# Swaps in a nanobody against an ACT domain-containing protein

The surface covered by the binder is a continuous patch of helix, loop and strand on an ACT domain-containing protein from a Nitrospiraceae bacterium.

Target sequence: MVVASGYIEVNGRHNVGKILNELKIRSIGIDDISEDRIMFLMERENIDVIKSEIGLLKSIGDVRNVHLTYYSNEER

Starting nanobody sequence: QVQLVESGGGLVQPGRSLRLSCAASGYDLGLFRQAWYRQAPGKQRELVASINSFGRTNYADSVKGRFTISRDNGKNTVYLQMNSLKPEDTAVYYCNVARKAYWGQGTQVTVSS

Predicted structure:
Amino acid sequence: MVVASGYIEVNGRHNVGKILNELKIRSIGIDDISEDRIMFLMERENIDVIKSEIGLLKSIGDVRNVHLTYYSNEER
Amino acid sequence: QVQLVESGGGLVQPGRSLRLSCAASGYDLGLFRQAWYRQAPGKQRELVASINSFGRTNYADSVKGRFTISRDNGKNTVYLQMNSLKPEDTAVYYCNVARKAYWGQGTQVTVSS
Repeated sequence: MVVASGYIEVNGRHNVGKILNELKIRSIGIDDISEDRIMFLMERENIDVIKSEIGLLKSIGDVRNVHLTYYSNEER
Repeated sequence: QVQLVESGGGLVQPGRSLRLSCAASGYDLGLFRQAWYRQAPGKQRELVASINSFGRTNYADSVKGRFTISRDNGKNTVYLQMNSLKPEDTAVYYCNVARKAYWGQGTQVTVSS
């Protein structure tokens, strides 16, 4: 399992709710919301899955950018 | 809009217990970080307990072993079980969702003989 955190920059604060719904559909955790930024948290099988999901997030309407801030392996 | 309503505060004697509840409406918050903060008069607001989107908890040293954060996603509610209360636990307790984003109005807890 890999745990990753990052943030999404949203085009306009009024679109934050829409993006939150997209994150919920994808089972992505929400750590913080500040203005037009959503700080997210993911736990997935491996880094390749995380990179793929970040790519999909970048394609969502009204997403300006997606940044991966940190990731690490977690032993279970 | 997300609204958070705290309940369960009050006046209790030292050594007793209270259970705080924070009911959320307007959005399902099961994947959000949820937390309890407290603020005593003249002091800065401090983190008491948090639970992240994966269910991992964190506690202030002053409350470890006495307080327990939990949540019921079916009720969209987060709880703080406060056992063995001390006068220094006297404060307004605030429910928080997503660090900077959503705050409740606060509920007063007073521990006094």

Residues are numbered sequentially along each chain. Everything said here about structure or binding comes from computation; nothing has been measured.

In the starting model, the nanobody's first binding loop (CDR1) lies over target Leu20, Asn21 and Lys24 in a helix and reaches Ser27 and Ile30. The second loop (CDR2) meets target Gly29, Leu41, Met42 and Glu43. The third (CDR3) runs along the strand residues Asp31, Asp32 and Ile33. The patch therefore mixes a positive charge at Lys24, negative charges at Asp31, Asp32 and Glu43, and greasy side chains between them. Each design below is compared with the working design, the best found up to that point.

1. The first design makes one CDR3 swap, Lys100 to Pro. It is predicted to be strongly damaging, and the working design stays as it was. Binder Lys100 makes a backbone hydrogen bond to target Asp32 and packs against it. The proline variant has no confidently modelled placement, so its own contacts cannot be read. Proline is rigid and poorly suited to backbone hydrogen bonding, which probably costs the bond to Asp32.

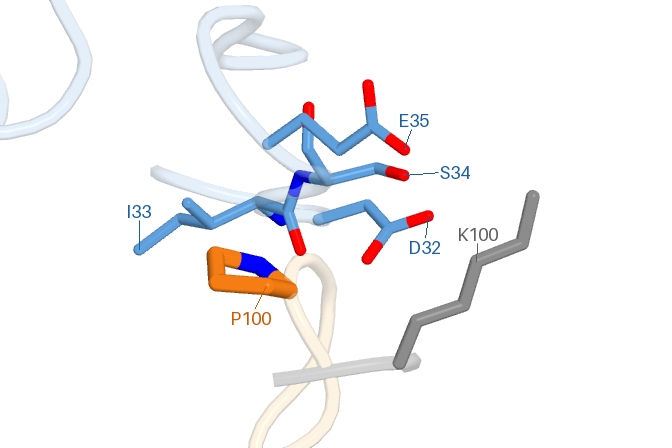
Close-up of Lys100 to Pro laid onto the earlier design's pose, with the old side chain gray, the new one orange and target residues Asp32, Ile33, Ser34 and Glu35 blue. Each close-up shows one of several predicted models, with close polar atoms joined by dashes; the text follows the consensus of the predictions, so the two can differ.

2. The next design swaps Arg99 to Ala, also in CDR3. The modelled interface deteriorates sharply, and the swap is dropped. Binder Arg99 pairs backbone to backbone with target Asp31, forms a salt bridge with it and packs on Asp32. Ala99 keeps only the packing on Asp32, and binder Ser53 loses its contact with target Gly29. Alanine's small, nonpolar side chain probably cannot replace the polar contacts to Asp31.

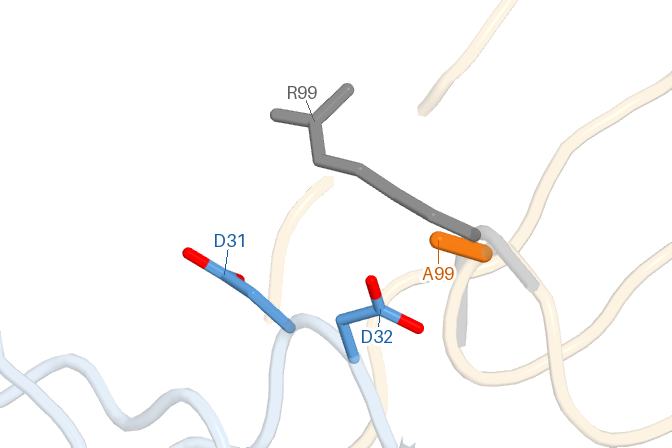
Close-up of Arg99 to Ala beside target residues Asp31 and Asp32.

3. This design combines Tyr27 to His and Phe32 to Tyr in CDR1 with Ser53 to Asn and Phe54 to Leu in CDR2. The set is predicted to be roughly neutral, and it is not carried forward. Tyr27 gives up its hydrogen bonds and packing at target Asn21 and its hydrogen bond to the backbone of Leu20, and His27 finds no lasting contact. Tyr32 keeps Ile30 but not Leu20, while Asn53 stays on Gly29. Leu54 trades Met42 for Val3 and holds Leu41 and Glu43. Elsewhere, binder Asn52 now packs on Leu41, and Arg99 gains a salt bridge with Asp32. Gains and losses may offset one another, but the four swaps cannot be separated.

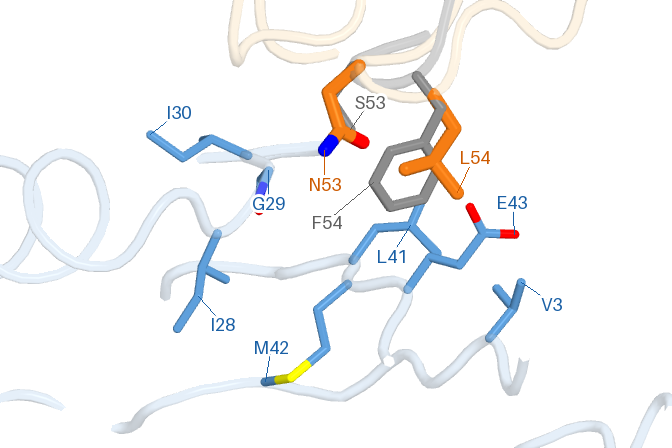
Close-up of Phe54 to Leu and Ser53 to Asn near target residues Val3, Ile28, Gly29, Ile30, Leu41, Met42 and Glu43.

4. Here Lys100 becomes Ser. The swap is predicted to be beneficial, and Ser100 enters the working design. The backbone hydrogen bond to target Asp32 survives. The lysine's packing on Asp32 gives way to a second hydrogen bond, from the serine side chain to that of Asp32. A short hydroxyl side chain seems to suit this acidic residue better than a long lysine, which formed no salt bridge here in the model.

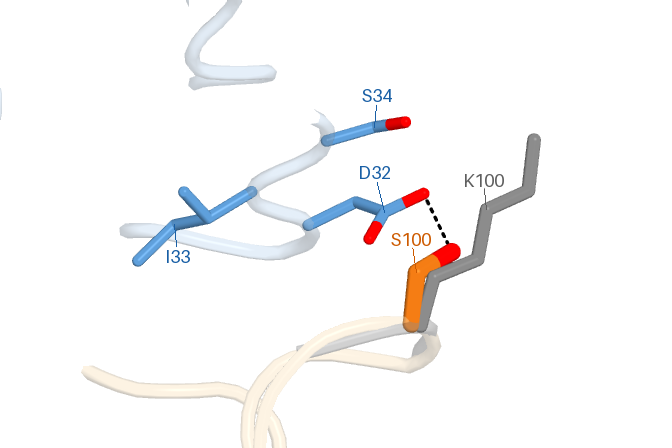
Close-up of Lys100 to Ser beside target residues Asp32, Ile33 and Ser34.

5. The CDR1 swap Phe32 to Leu is tested alone. It is predicted to be damaging, and Phe32 is retained. Phenylalanine packs on target Leu20 and Ile30, whereas leucine reaches only Ile30. Two gains do not make up for this in the prediction: binder Tyr27 packs on Leu20, and Ala98 forms a backbone pair with Ile33. The likely reason is that leucine is smaller and lacks the aromatic ring, so it covers less of the greasy surface.

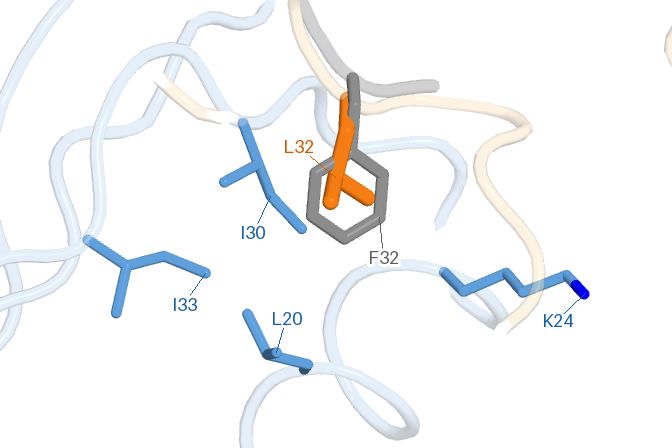
Close-up of Phe32 to Leu near target residues Leu20, Lys24, Ile30 and Ile33.

6. Four swaps arrive together: Leu29 to Ile, Gly30 to Ser and Leu31 to Asn in CDR1, and Asn52 to Thr in CDR2. The modelled interface improves, and all four are carried forward. Leu31 packed on target Ser27 and paired backbone to backbone with Ile30. Asn31 keeps that pairing, packs on Lys24, and adds side-chain hydrogen bonds to Lys24 and to the backbone of Ile28. Thr52 packs on Leu41, where Asn52 made only marginal contact. Ser30 just grazes Lys24, and residue 29 has no lasting target contact before or after. A polar side chain at 31 plausibly suits Lys24, but no single swap can be credited.

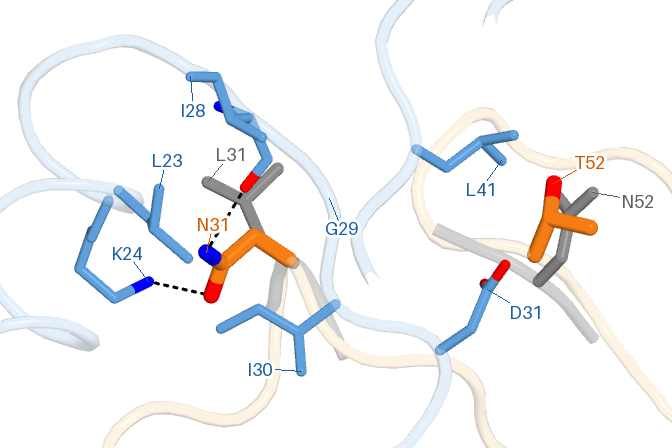
Close-up of Leu31 to Asn and Asn52 to Thr near target residues Leu23, Lys24, Ile28, Gly29, Ile30, Asp31 and Leu41.

7. Ser53 to Phe changes a single CDR2 position. The prediction is advantageous, and Phe53 joins the working design. The serine made only slight contact with target Gly29 and Leu41; the phenylalanine packs across Ser27, Ile28 and Gly29. Its large aromatic side chain probably covers a stretch of loop that serine left exposed.

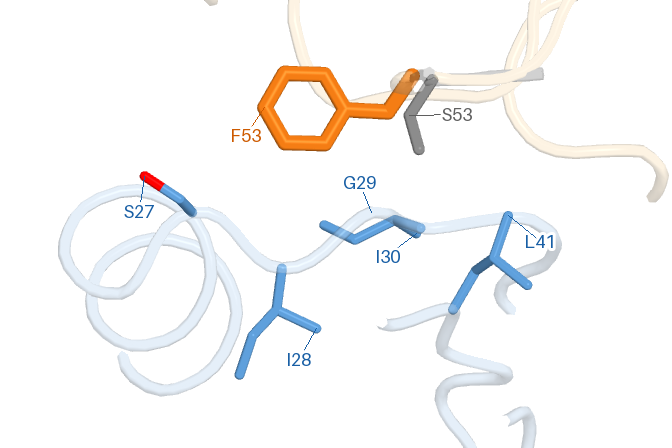
Close-up of Ser53 to Phe over target residues Ser27, Ile28, Gly29, Ile30 and Leu41.

8. In CDR3, Ala98 is swapped to Arg. This is predicted to be strongly deleterious, and Ala98 stays. The alanine packs on target Asp32 and Ile33, and the arginine variant has no reliable modelled placement. Although arginine's charge is opposite to that of Asp32, its bulk is probably too much for a place occupied by so small a residue.

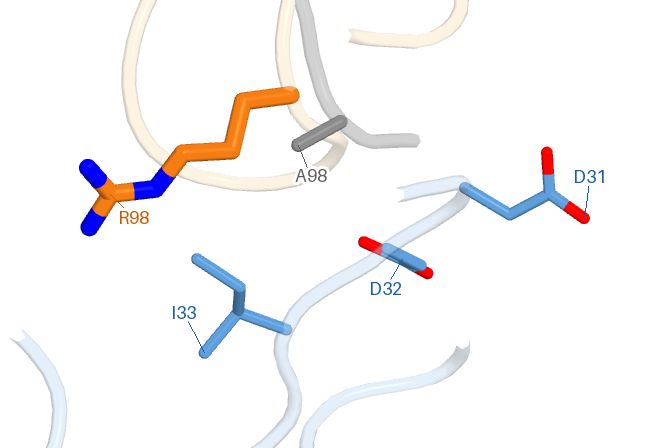
Close-up of Ala98 to Arg beside target residues Asp31, Asp32 and Ile33.

9. A neighboring CDR3 residue changes next, Ala101 to His. The swap is predicted to be damaging, though not drastically, and it is set aside. Both the alanine and the histidine pack on target Ile33, so the listed contacts do not explain the loss.

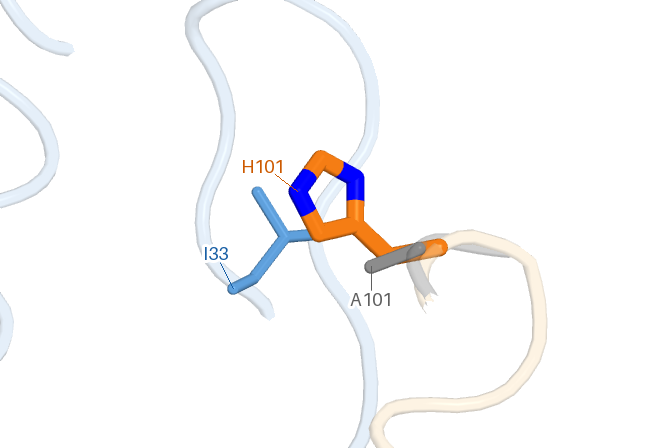
Close-up of Ala101 to His beside target residue Ile33.

10. This design joins Asn31 to Leu and Gln34 to Met in CDR1, Phe53 to Ser in CDR2 and Ala98 to Gly in CDR3. The modelled interface deteriorates severely, and none of the four is kept. Leu31 still packs on target Lys24 and pairs with the Ile30 backbone, but the side-chain hydrogen bonds to Lys24 and the Ile28 backbone vanish. Ser53 retains only a faint touch on Gly29, and Gly98 contacts Asp31, Asp32 and Ile33 just as weakly. Residue 34 has no lasting target contact in either form. Binder Tyr27 loses its hydrogen bond to Asn21 and its packing on Lys24, and Asp28 loses its backbone hydrogen bond to Lys24. A new salt bridge from binder Arg56 to Glu43 does not compensate. Loss of both polar and greasy contacts fits the result, without showing which swap matters most.

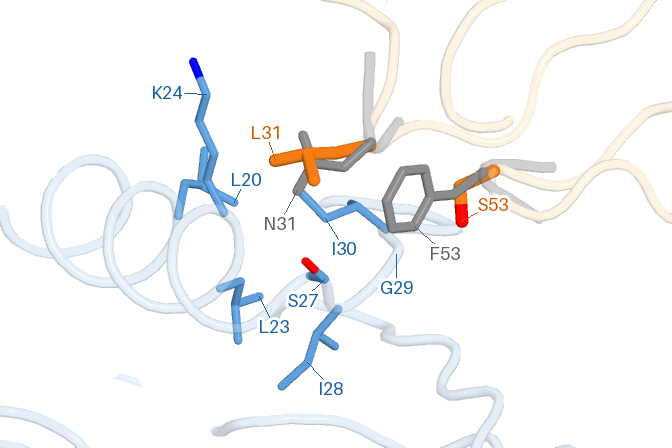
Close-up of Asn31 to Leu and Phe53 to Ser near target residues Leu20, Leu23, Lys24, Ser27, Ile28, Gly29 and Ile30.

11. The swaps are Tyr27 to Glu, Phe53 to Ile, Ala98 to Gly and Ala101 to Thr. Together they are predicted to be strongly damaging, and the working design is unchanged. Tyr27's contacts with target Asn21 and Lys24 disappear. Ile53 holds Gly29 but not Ser27 or Ile28, and Gly98 only skims Asp31 and Asp32. Thr101 keeps Ile33 and gains a hydrogen bond to Asp32, while binder Arg99 gains packing and a salt bridge at Asp31. Against these gains, Asp28 and Asn31 each lose a hydrogen bond to Lys24, and Thr52 leaves Leu41. The smaller side chains at 53 and 98 may contribute, but their shares cannot be separated.

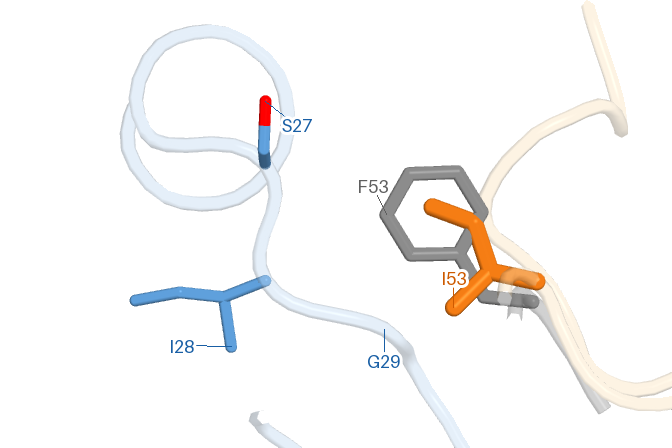
Close-up of Phe53 to Ile beside target residues Ser27, Ile28 and Gly29.

12. Ala98 is swapped to Phe on its own. The prediction is heavily deleterious, and alanine remains. Its packing on target Asp32 and Ile33 is replaced by a variant with no trustworthy placement. Phenylalanine is greasy, as Ile33 is, so its size is the likelier problem.

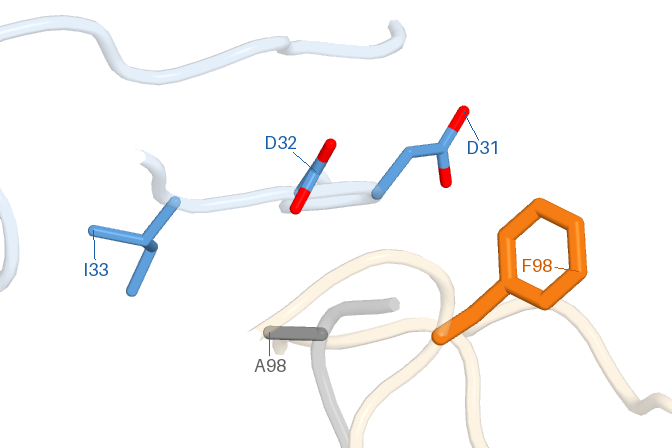
Close-up of Ala98 to Phe laid onto the earlier design's pose, near target residues Asp31, Asp32 and Ile33.

13. Arg99 to Thr is the only change here. It is predicted to be tolerated, with no clear gain, so Arg99 stays in the working design. There, the arginine pairs backbone to backbone with target Asp31 and packs on and salt-bridges Asp32. Thr99 loses the salt bridge but keeps the packing, and its side chain hydrogen-bonds to the Asp31 backbone. That polar contact may be why threonine is tolerated where alanine, tried in an earlier working design, was not.

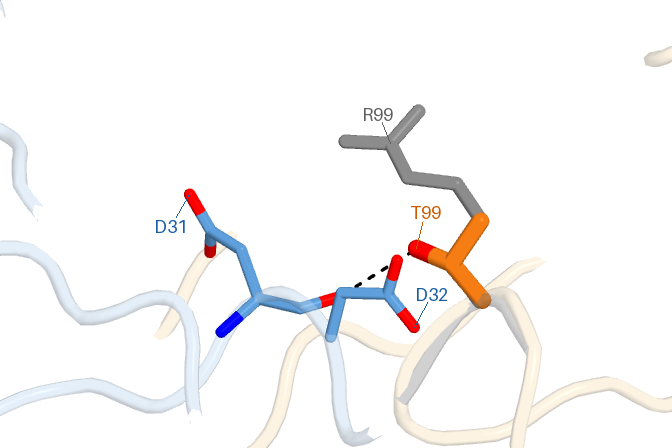
Close-up of Arg99 to Thr beside target residues Asp31 and Asp32.

14. This design brings Tyr27 to Asp, Phe53 to Arg, Phe54 to Val and Ser100 to Thr. The combination is predicted to be damaging, and it is not adopted. Asp27 has no stable target contact. Arg53 keeps target Ser27 and Gly29 but loses Ile28, and Val54 falls from packing on Leu41, Met42 and Glu43 to a slight touch on Glu43. Thr100 preserves both hydrogen bonds to Asp32 and adds packing on Ser34. Binder Asp28 and Asn31 also lose contacts with Lys24. Reduced greasy coverage in CDR2 is a plausible contributor.

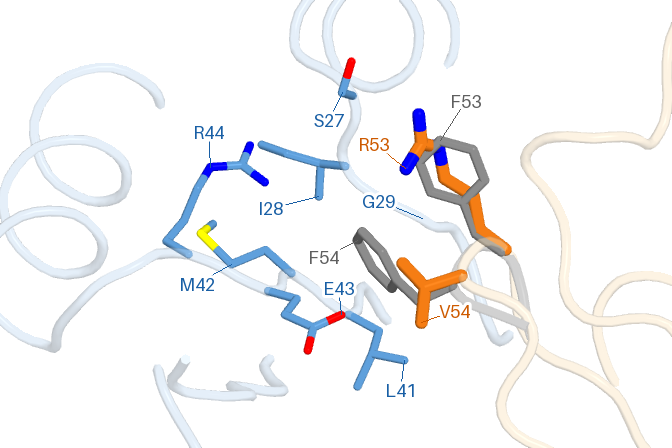
Close-up of Phe53 to Arg and Phe54 to Val near target residues Ser27, Ile28, Gly29, Leu41, Met42, Glu43 and Arg44.

15. Asn31 to Leu, Phe32 to Leu, Phe53 to Ala and Ser100 to Thr are made together. The modelled interface deteriorates greatly, and all four are discarded. Leu31 packs on target Lys24 and Ser27 and keeps the backbone pair with Ile30, but loses the side-chain hydrogen bonds. Leu32 still packs on Ile30, Ala53 scarcely meets Gly29, and Thr100 again keeps its bonds to Asp32 and adds Ser34. Tyr27 and Asp28 lose contacts at the helix. New packing of binder Phe54 on Gly29 and a backbone pair between Ala98 and Ile33 do not rescue the prediction. Lost polarity at 31 and lost bulk at 53 probably both matter, though neither is isolated.

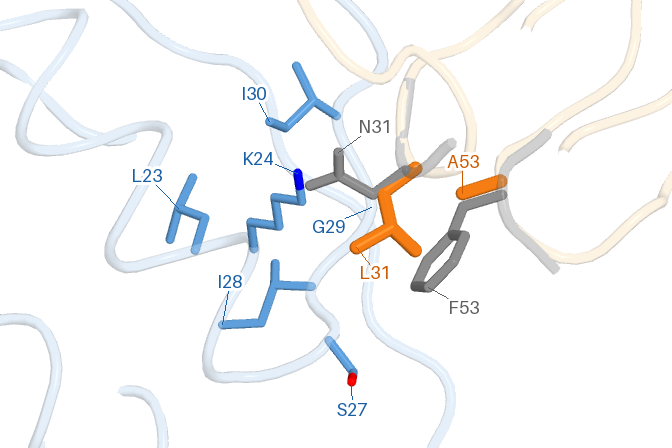
Close-up of Asn31 to Leu and Phe53 to Ala near target residues Leu23, Lys24, Ser27, Ile28, Gly29 and Ile30.

16. The set is Asp28 to Val, Arg56 to Ser, Arg99 to Lys and Ser100 to Leu. It is predicted to be severely deleterious, and nothing is carried forward. In the working design, binder Asp28 salt-bridges target Lys24, Arg56 salt-bridges Glu74, Arg99 engages Asp31 and Asp32, and Ser100 hydrogen-bonds to Asp32. None of the replacements is placed with confidence. Removing charges that face opposite charges at 28 and 56 is a likely part of the cost.

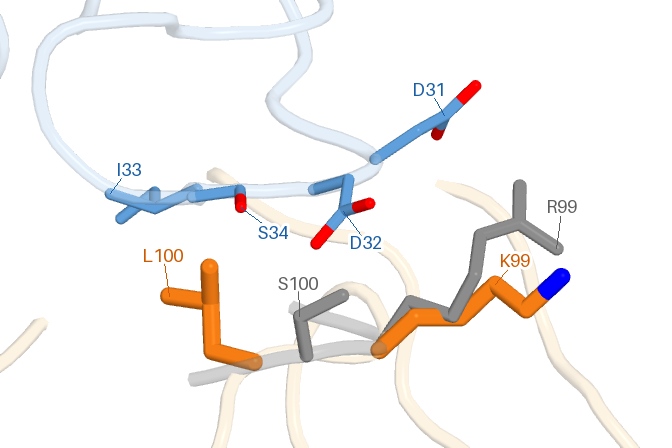
Close-up of Arg99 to Lys and Ser100 to Leu laid onto the earlier design's pose, near target residues Asp31, Asp32, Ile33 and Ser34.

17. Ala98 to Glu is tried by itself. It is predicted to be strongly damaging, and alanine is kept. The packing on target Asp32 and Ile33 again gives way to a variant without a dependable placement. Glutamate is larger than alanine and also brings a negative charge close to Asp32, which probably repels it.

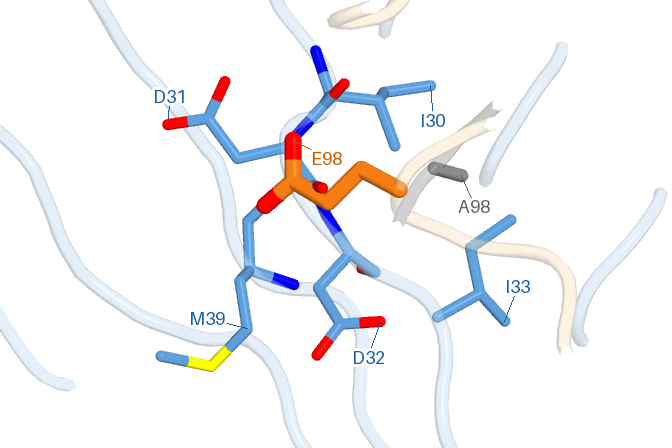
Close-up of Ala98 to Glu laid onto the earlier design's pose, near target residues Ile30, Asp31, Asp32, Ile33 and Met39.

18. This design carries Asn31 to Gln, Phe32 to Leu, Phe54 to Asn and Ala101 to Met. The group is predicted to be highly damaging, and the working design stands. Gln31 keeps only the backbone pair with target Ile30. Leu32 still packs on Ile30 and Met101 on Ile33. Asn54 forms a hydrogen bond to Glu43 but abandons Leu41 and Met42. Tyr27 and Asp28 lose contacts at the helix, while binder Phe53 gains Leu41 and Arg56 packs on Glu74. Polar asparagine probably suits the greasy Leu41 and Met42 poorly, but the swaps were not tested apart.

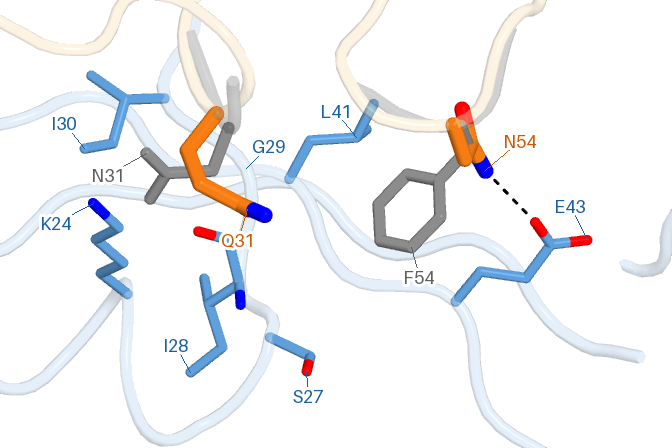
Close-up of Asn31 to Gln and Phe54 to Asn near target residues Lys24, Ser27, Ile28, Gly29, Ile30, Leu41 and Glu43.

The best design overall is the one reached with Ser53 to Phe. It carries Ile29, Ser30, Asn31, Thr52, Phe53 and Ser100, and its predicted interface is confident and far better than the starting one.

Final nanobody sequence: QVQLVESGGGLVQPGRSLRLSCAASGYDISNFRQAWYRQAPGKQRELVASITFFGRTNYADSVKGRFTISRDNGKNTVYLQMNSLKPEDTAVYYCNVARSAYWGQGTQVTVSS

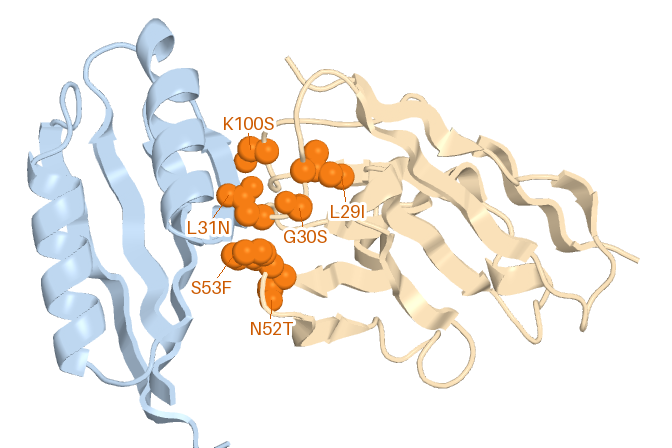
The whole final complex, with the target pale blue, the binder pale orange and the side chains that differ from the start shown as orange spheres.

What the predictions favor for this target is a binder that matches each part of the patch. Along the acidic strand, position 100 favors a small hydroxyl side chain: serine helps, threonine keeps the same bonds but was tried only in losing groups, and proline is strongly disfavored. Position 99 favors a side chain able to make polar contact with Asp31 or Asp32; arginine and threonine fare alike, alanine much worse. Position 98 favors alanine. Arginine, phenylalanine and glutamate all fail there alone, and glycine appears only in losing groups. At 101, alanine is safest, since histidine is worse for reasons the contacts leave unclear.

Over the loop and the neighboring strand, position 53 favors a large aromatic side chain, and phenylalanine at 54 covers Leu41 and Met42. Leucine at 54 was tolerated within a neutral group, but valine and asparagine came only in losing ones. Phenylalanine also suits 32, where leucine alone is worse.

Facing Lys24, the predictions favor asparagine at 31 and aspartate at 28, and tyrosine at 27 adds contact with Asn21. Arginine at 56 can pair with Glu74. The evidence for these four is weaker, because they were changed only in groups. The main things to avoid are bulk at 98, proline at 100, and the loss of aromatic cover in CDR2.